A phenylalanine sits between an aspartate and a histidine in a loop of today's target, a universal stress protein from an uncultured Desulfobulbus species. We approach this protein with a 70-residue minibinder. Every structure here is a computed model, and every effect on binding is an estimate untested by experiment.

Here is the target: MQDIRRIVAAVDFHRHTDTVAEYARLVAGKLGAQLTFVSVVESLARSLAATDLSGAVYGGLFPASYLEIDADLLKLARERMQALVEHSRTDLADCAGEVLEGDPADRVVAFAAEQQADLIVLGTHGSRGIEKILLGSVAERVLKRAACPVLVVNPYRGEQGYRITRSPGDAATSV

And here is the starting binder: MSDSDFDSDESREDKEYRIMRKIKRKLRDVIRKFKSESRKKKGKGPTSKKKMKVLKKLKKQYKKVKKEFQ

Co-folded model of the target and the binder:
Amino acid sequence: MQDIRRIVAAVDFHRHTDTVAEYARLVAGKLGAQLTFVSVVESLARSLAATDLSGAVYGGLFPASYLEIDADLLKLARERMQALVEHSRTDLADCAGEVLEGDPADRVVAFAAEQQADLIVLGTHGSRGIEKILLGSVAERVLKRAACPVLVVNPYRGEQGYRITRSPGDAATSV
Amino acid sequence: MSDSDFDSDESREDKEYRIMRKIKRKLRDVIRKFKSESRKKKGKGPTSKKKMKVLKKLKKQYKKVKKEFQ
Repeated sequence: MQDIRRIVAAVDFHRHTDTVAEYARLVAGKLGAQLTFVSVVESLARSLAATDLSGAVYGGLFPASYLEIDADLLKLARERMQALVEHSRTDLADCAGEVLEGDPADRVVAFAAEQQADLIVLGTHGSRGIEKILLGSVAERVLKRAACPVLVVNPYRGEQGYRITRSPGDAATSV
Repeated sequence: MSDSDFDSDESREDKEYRIMRKIKRKLRDVIRKFKSESRKKKGKGPTSKKKMKVLKKLKKQYKKVKKEFQ
């Protein structure tokens, strides 16, 4: 069993990114490990083109407009990543971030291997209002393919049943 | 002092990214349905025109949202 010196944390900048990032920073800090955040932006243009063996799938591709949408989202993701890394460096000096384009699970697994990651940190896709938390398809695919341990952060652990069973009109609002 | 457990504390930039990503996923899903129908003998013609209208509407929605956050 190797020391954990390099941690890759996958984030998607969805509503629970802050919880996943906080846990990744906590683990990296306690272990004295380097932390690299990675986010993957799916390619709309690649989805359109990559499976078209005949070249006529759409009857007329609109590559310029879809390339612009992809570029816009890459720019937004990089701005979010920059903010996350800057925030994280206030508590964890050895922190970096990368934004990649492609299939999320493929890119996370490949990036972790390239970085020689000793640990991958990622979140689940939990669904509010159901009896169990479902593991998202990206997380499931990473778990099956990763060459190192994977830490799955469940942001709903303390909130199971929270939105189903709880009314806002109780002691939590009165304090 | 803020007791809210809701995503109402979501920053403008996080909201922009989330909304734009959602529209992009809808575009992707419609495009995939086009590709599936084009490869099969079934479903050619009329449904392609309806799906083209949906793509145009989603592109307009994308541009509107992009302008709103700029």

Initially, the binder's first helix rests E16 and M20 on target L76, L27 on target I69, and F34 on target Y58. Each mutant is compared with the parent sequence, meaning the best design so far, and swaps are always in the binder.

The predicted outcome of D3Y+D14Q+R39N+K66R is a loss of binding. None of these positions has a steady contact beforehand, and the mutant cannot be placed reliably on the target, so the contacts offer no explanation.

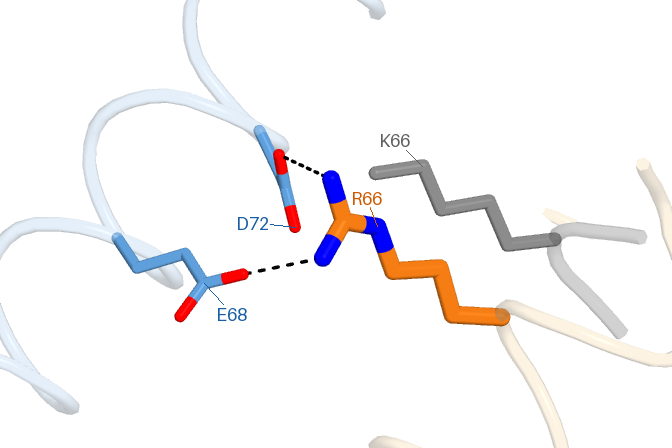
K66R near target E68 and D72, with the old side chain gray, the new one orange and target residues blue. Throughout, dashed lines are the polar contacts of just the one model drawn; only those that persist from model to model count as bonds in the text.

Here's what D7G+E16I+Y17D+R21V does: it lowers predicted affinity. Of these positions, only E16 touches the target steadily in the parent sequence, at L76. The mutant's placement is again uncertain, and we can't single out a swap.

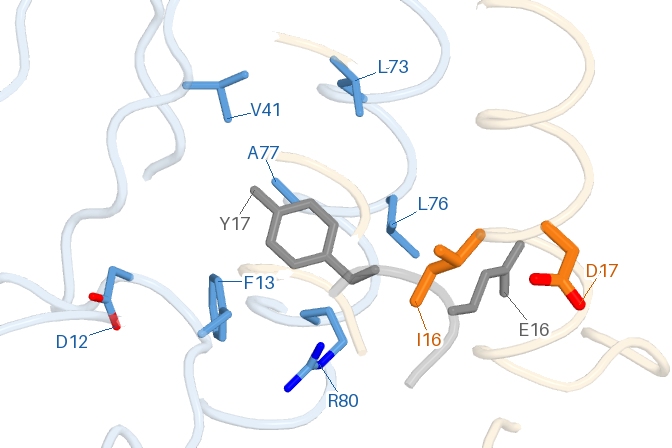
E16I and Y17D with target residues including F13, L73, L76 and R80.

With R28L+F34I, binding is expected to increase. In the first helix, R28 has no steady partner, whereas leucine lies against target E42 and L44, and position 34 moves from target Y58 to L53. The binder shifts, bringing Y17 onto target R80 and I31 onto target S47, while R21 hydrogen-bonds to the backbone of target F13. Leucine plausibly suits its nonpolar neighbor L44, though the swaps share the credit. This becomes the parent sequence.

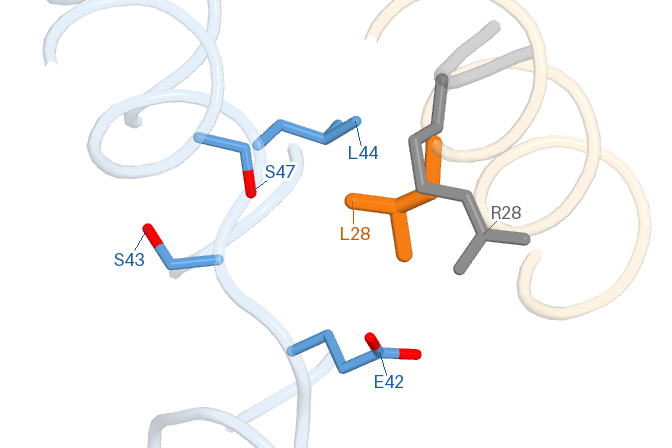
R28L beside target E42, S43, L44 and S47.

M20Q+L27E is predicted to destabilize the complex severely. Binder M20 only grazes target D72 and L73, but L27 rests on target L44, and the mutant finds no dependable position. Putting a charge against that leucine is a likely cost, although glutamine may contribute.

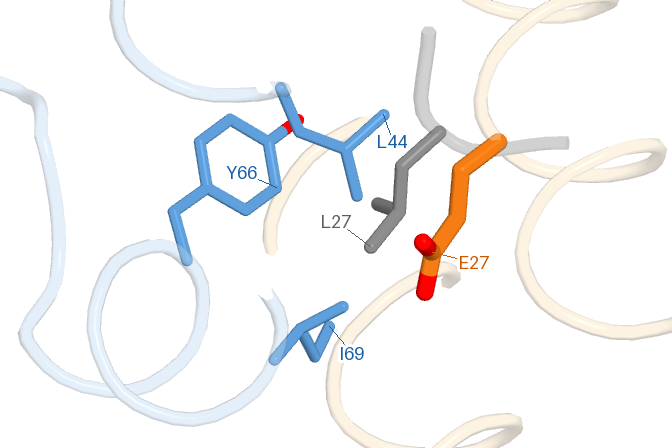
L27E with target L44, Y66 and I69.

The modeled outcome of D14E+L55I is no real change in binding. The longer glutamate keeps the salt bridge to target R80 and adds packing there, while position 55, in the second helix, still just brushes target Y66. Binder R25 also pairs with target E42, but the parent sequence stays.

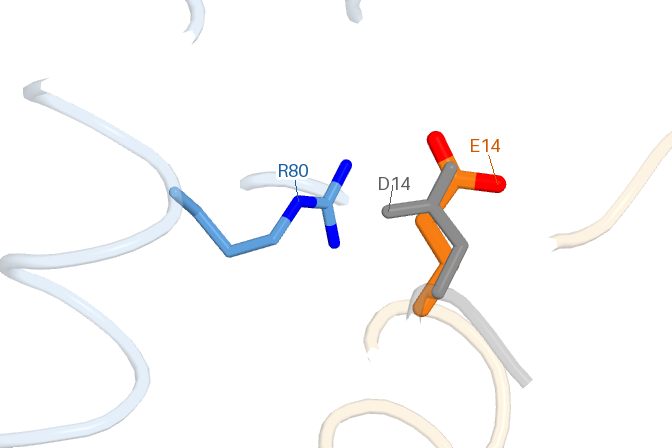
D14E beside target R80.

What does L55W+Y62W do? It lowers predicted affinity. Binder W55 now meets target F62. Binder Y62 packs against target I69 and hydrogen-bonds to D72; tryptophan covers I69, D72 and L73 but drops that bond. The binder shifts, losing R21's bond to the target F13 backbone and K59's contact with target Y66. New contacts, including a salt bridge from R21 to target D12, apparently don't compensate.

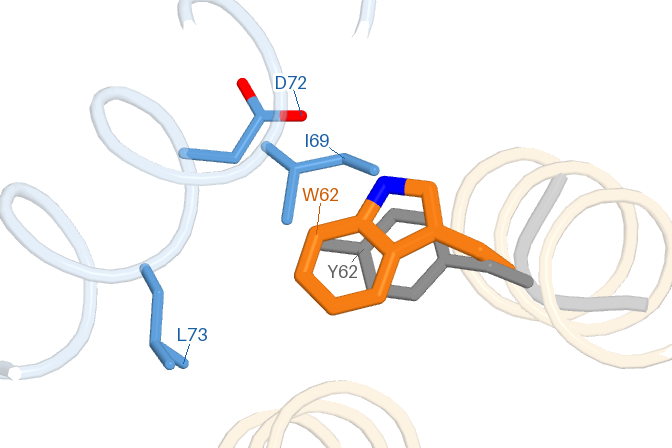
Y62W against target I69, D72 and L73.

For Y17F+L27F+L28V+M52P, we expect binding to decrease. Binder F17 keeps tyrosine's neighbors, target F13, L73, L76, A77 and R80, and F27 extends from target L44 to Y66 and I69. However, the shorter V28 no longer reaches target E42 or L44, and P52 largely lets go of target L61. Those losses may outweigh the added packing.

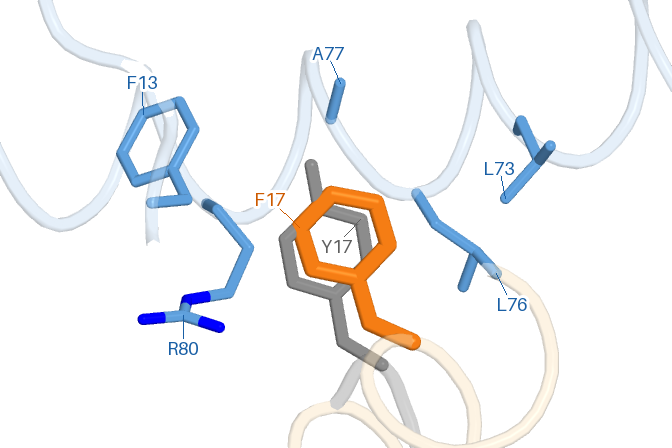
Y17F among target F13, L73, L76, A77 and R80.

R21K+K35R leaves the modeled complex about as stable as before. Lysine 21 preserves arginine's hydrogen bonds to the backbone of target D12 and F13, while exchanging target H14 for L73. Position 35 stays on target T51. A positively charged hydrogen-bond donor seems to be what this target loop needs. We keep the parent sequence.

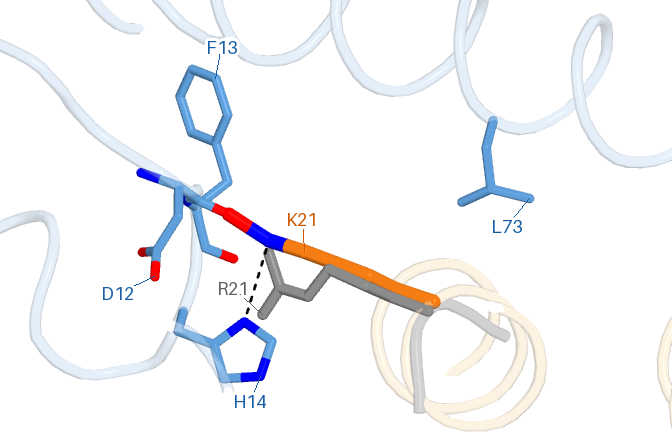
R21K with target D12, F13, H14 and L73.

The computed outcome of R21F+K66H is weaker binding. Phenylalanine 21 still touches target H14, but its ring cannot donate hydrogen bonds to the loop. In the second helix, histidine 66 hydrogen-bonds to target D72, where lysine forms salt bridges with both E68 and D72. Either loss could matter.

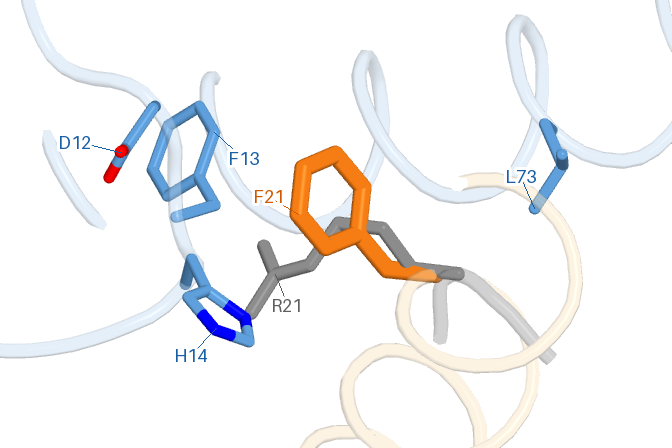
R21F with target D12, F13, H14 and L73.

Here's what R21E+K24Y does: it reduces predicted affinity. In the parent sequence, K24 hydrogen-bonds to the backbone of target E42, lies along L44 and L73, and pairs with D70. Neither new residue holds a steady contact, and the binder docks differently. Removing positive charges that face target carbonyls and acids is a plausible cause.

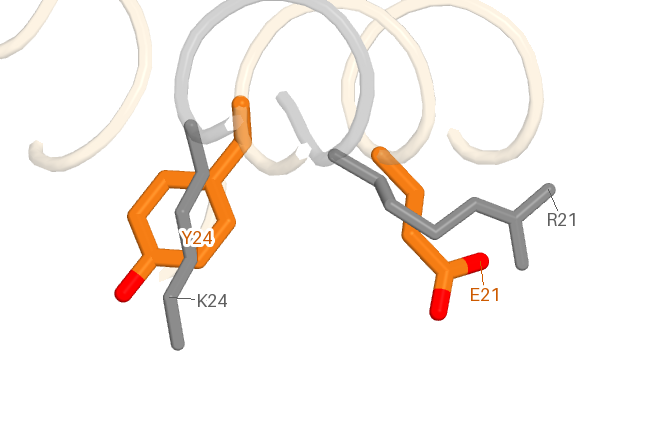
K24Y and R21E, with the old binder laid onto the new pose and no target residue close enough to draw.

With K24L+I31P, binding is expected to fall sharply. No reliable arrangement emerges. Leucine cannot supply K24's polar bonds, and proline may distort the first helix where I31 rests on target S47 and L48. We can't separate those effects.

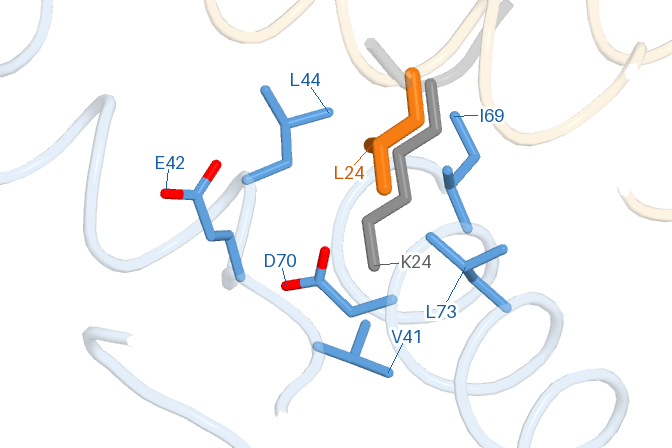
K24L with target residues including E42, L44, D70 and L73.

I31H+K66H destabilizes the predicted complex. Histidine 31 keeps target L48, leaves S47 and hydrogen-bonds to target Y58 and Y66. The binder shifts, K35 finds target L53, and L28 loses target E42. Meanwhile, histidine 66 hardly reaches target D72. Both mutants carrying K66H lack lysine's salt bridges, which suggests that the charge is useful.

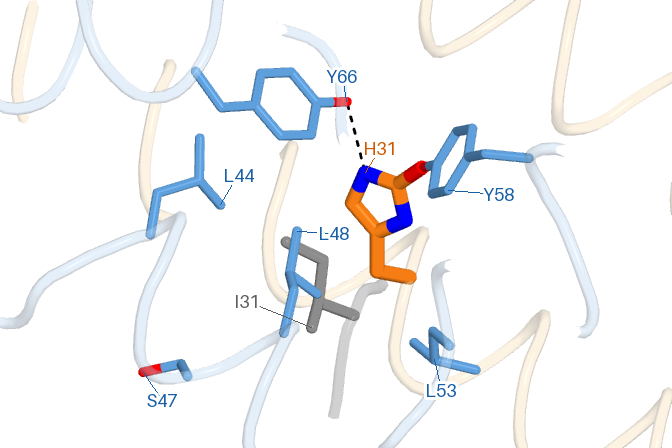
I31H among target L44, S47, L48, L53, Y58 and Y66.

The predicted outcome of L28F+K33E+S48L+K59L is a drop in binding. Positions 33 and 48 stay clear of the target. Binder F28 adds target S47 to E42 and L44, but I31 loses S47 and L48, perhaps displaced by the ring. Binder L59 keeps target Y66 without lysine's bond to the S65 backbone, and R21 loses its bond to target F13.

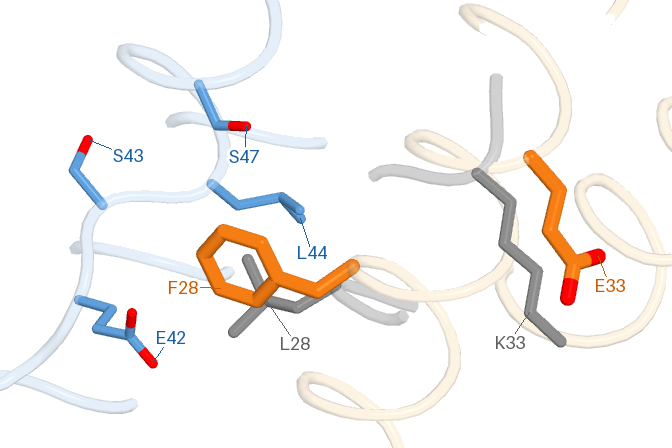
L28F and K33E, with target E42, S43, L44 and S47.

And D14E+S38Q? It raises predicted affinity. Where serine has no steady partner, the longer Q38 reaches target D52, packing against it and hydrogen-bonding to its backbone. Binder E14 lies on target R80, without the salt bridge in this model, and M20 settles onto target L73. Since D14E made no difference alongside L55I, glutamine is the likelier contributor. Both swaps enter the parent sequence.

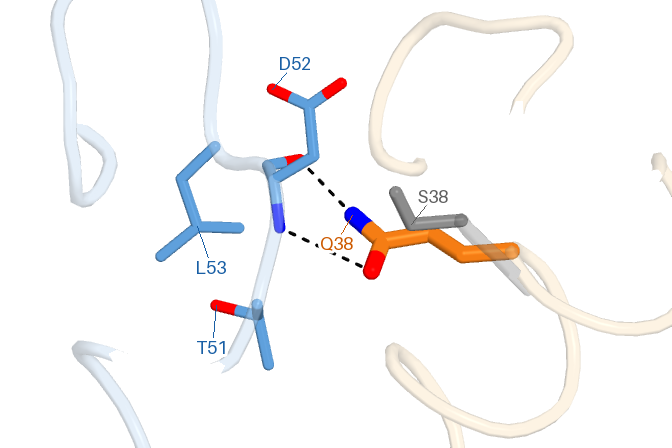
S38Q near target T51, D52 and L53.

With R18Y+K35R, binding is expected to decrease. Position 18 goes from no steady contact to a glancing one with target H14, and position 35 remains on target T51. Binder R21 gains target L73 as M20 loses it. These small changes don't clearly explain the result.

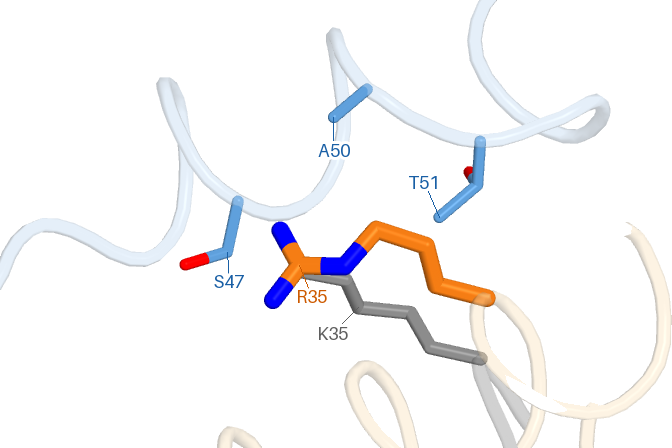
K35R near target S47, A50 and T51.

M1D+S8P+R25Q+K35R is predicted to stabilize the complex. Loop positions 1 and 8 make no steady contact before or after. Position 25 leaves target R128 and just skims E42, possibly relieving repulsion between arginines. Binder R35 now spans target A50 and T51, but K35R has appeared in level and weaker mutants too, so we can't credit it alone. All four swaps join the parent sequence.

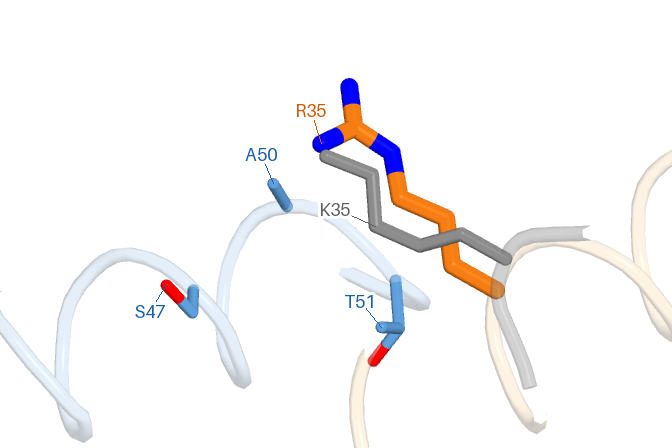
K35R with target S47, A50 and T51.

The modeled outcome of F6R+Y17F+L28H+I31Q is a loss of binding. Position 6 stays off the target, and F17 keeps tyrosine's contacts. Binder H28 retains target L44 but trades E42 for a hydrogen bond to S47. Binder Q31 leaves S47, keeps L48, and reaches target Y58 and Y66, bonding to the latter. As the binder shifts, S4 bonds to target R15, while L27 loses target L44 and Y62 loses target L73. Polar side chains seem a poor fit along this nonpolar stretch.

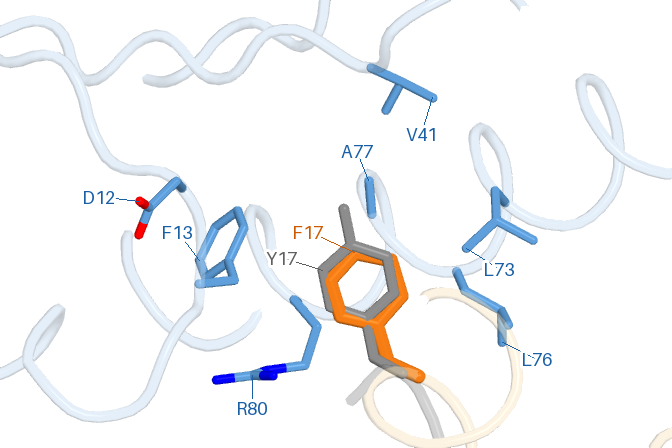
Y17F with target residues including F13, L73, L76 and R80.

Our best design therefore carries M1D+S8P+D14E+R25Q+R28L+F34I+K35R+S38Q. It is predicted to bind far better than the starting binder, with a confidently modeled interface.

Its sequence is: DSDSDFDPDESREEKEYRIMRKIKQKLLDVIRKIRSEQRKKKGKGPTSKKKMKVLKKLKKQYKKVKKEFQ

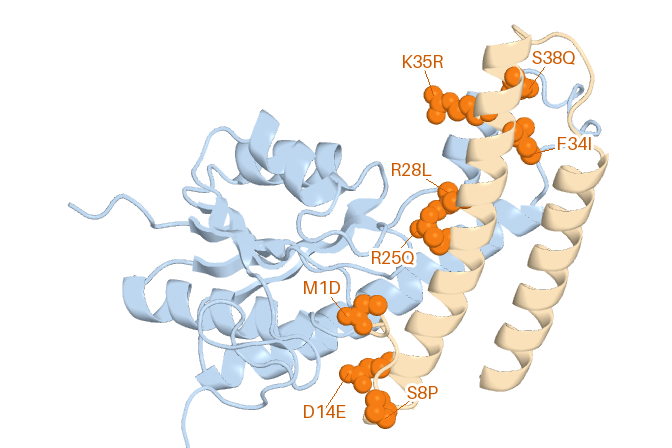
The final complex, with the target pale blue, the binder pale orange and side chains that differ from the start as orange spheres.

So what does this target want? The predictions favor a first helix with leucines at 27 and 28 against target L44, and isoleucine at 31 against target S47 and L48. Binder Y17 sits among target F13, L73, L76, A77 and R80, with M20 covering L73 and L76 beside it.

Around that packing, they favor arginine or lysine at 21 for the backbone of target D12 and F13, and lysine at 24 for target E42's backbone and D70. An acid at 14 faces target R80, while R35 and Q38 reach the target's A50 to D52 stretch. On the second helix, K59 rests on target Y66, Y62 hydrogen-bonds to target D72, and K66 pairs with target E68 and D72.

These swaps all come in groups, so individual preferences are inferences. Still, the models argue against removing the positive charges at 21, 24 and 66, putting polar residues at 27, 28 or 31, introducing proline at 31, or adding bulky rings at the expense of existing hydrogen bonds.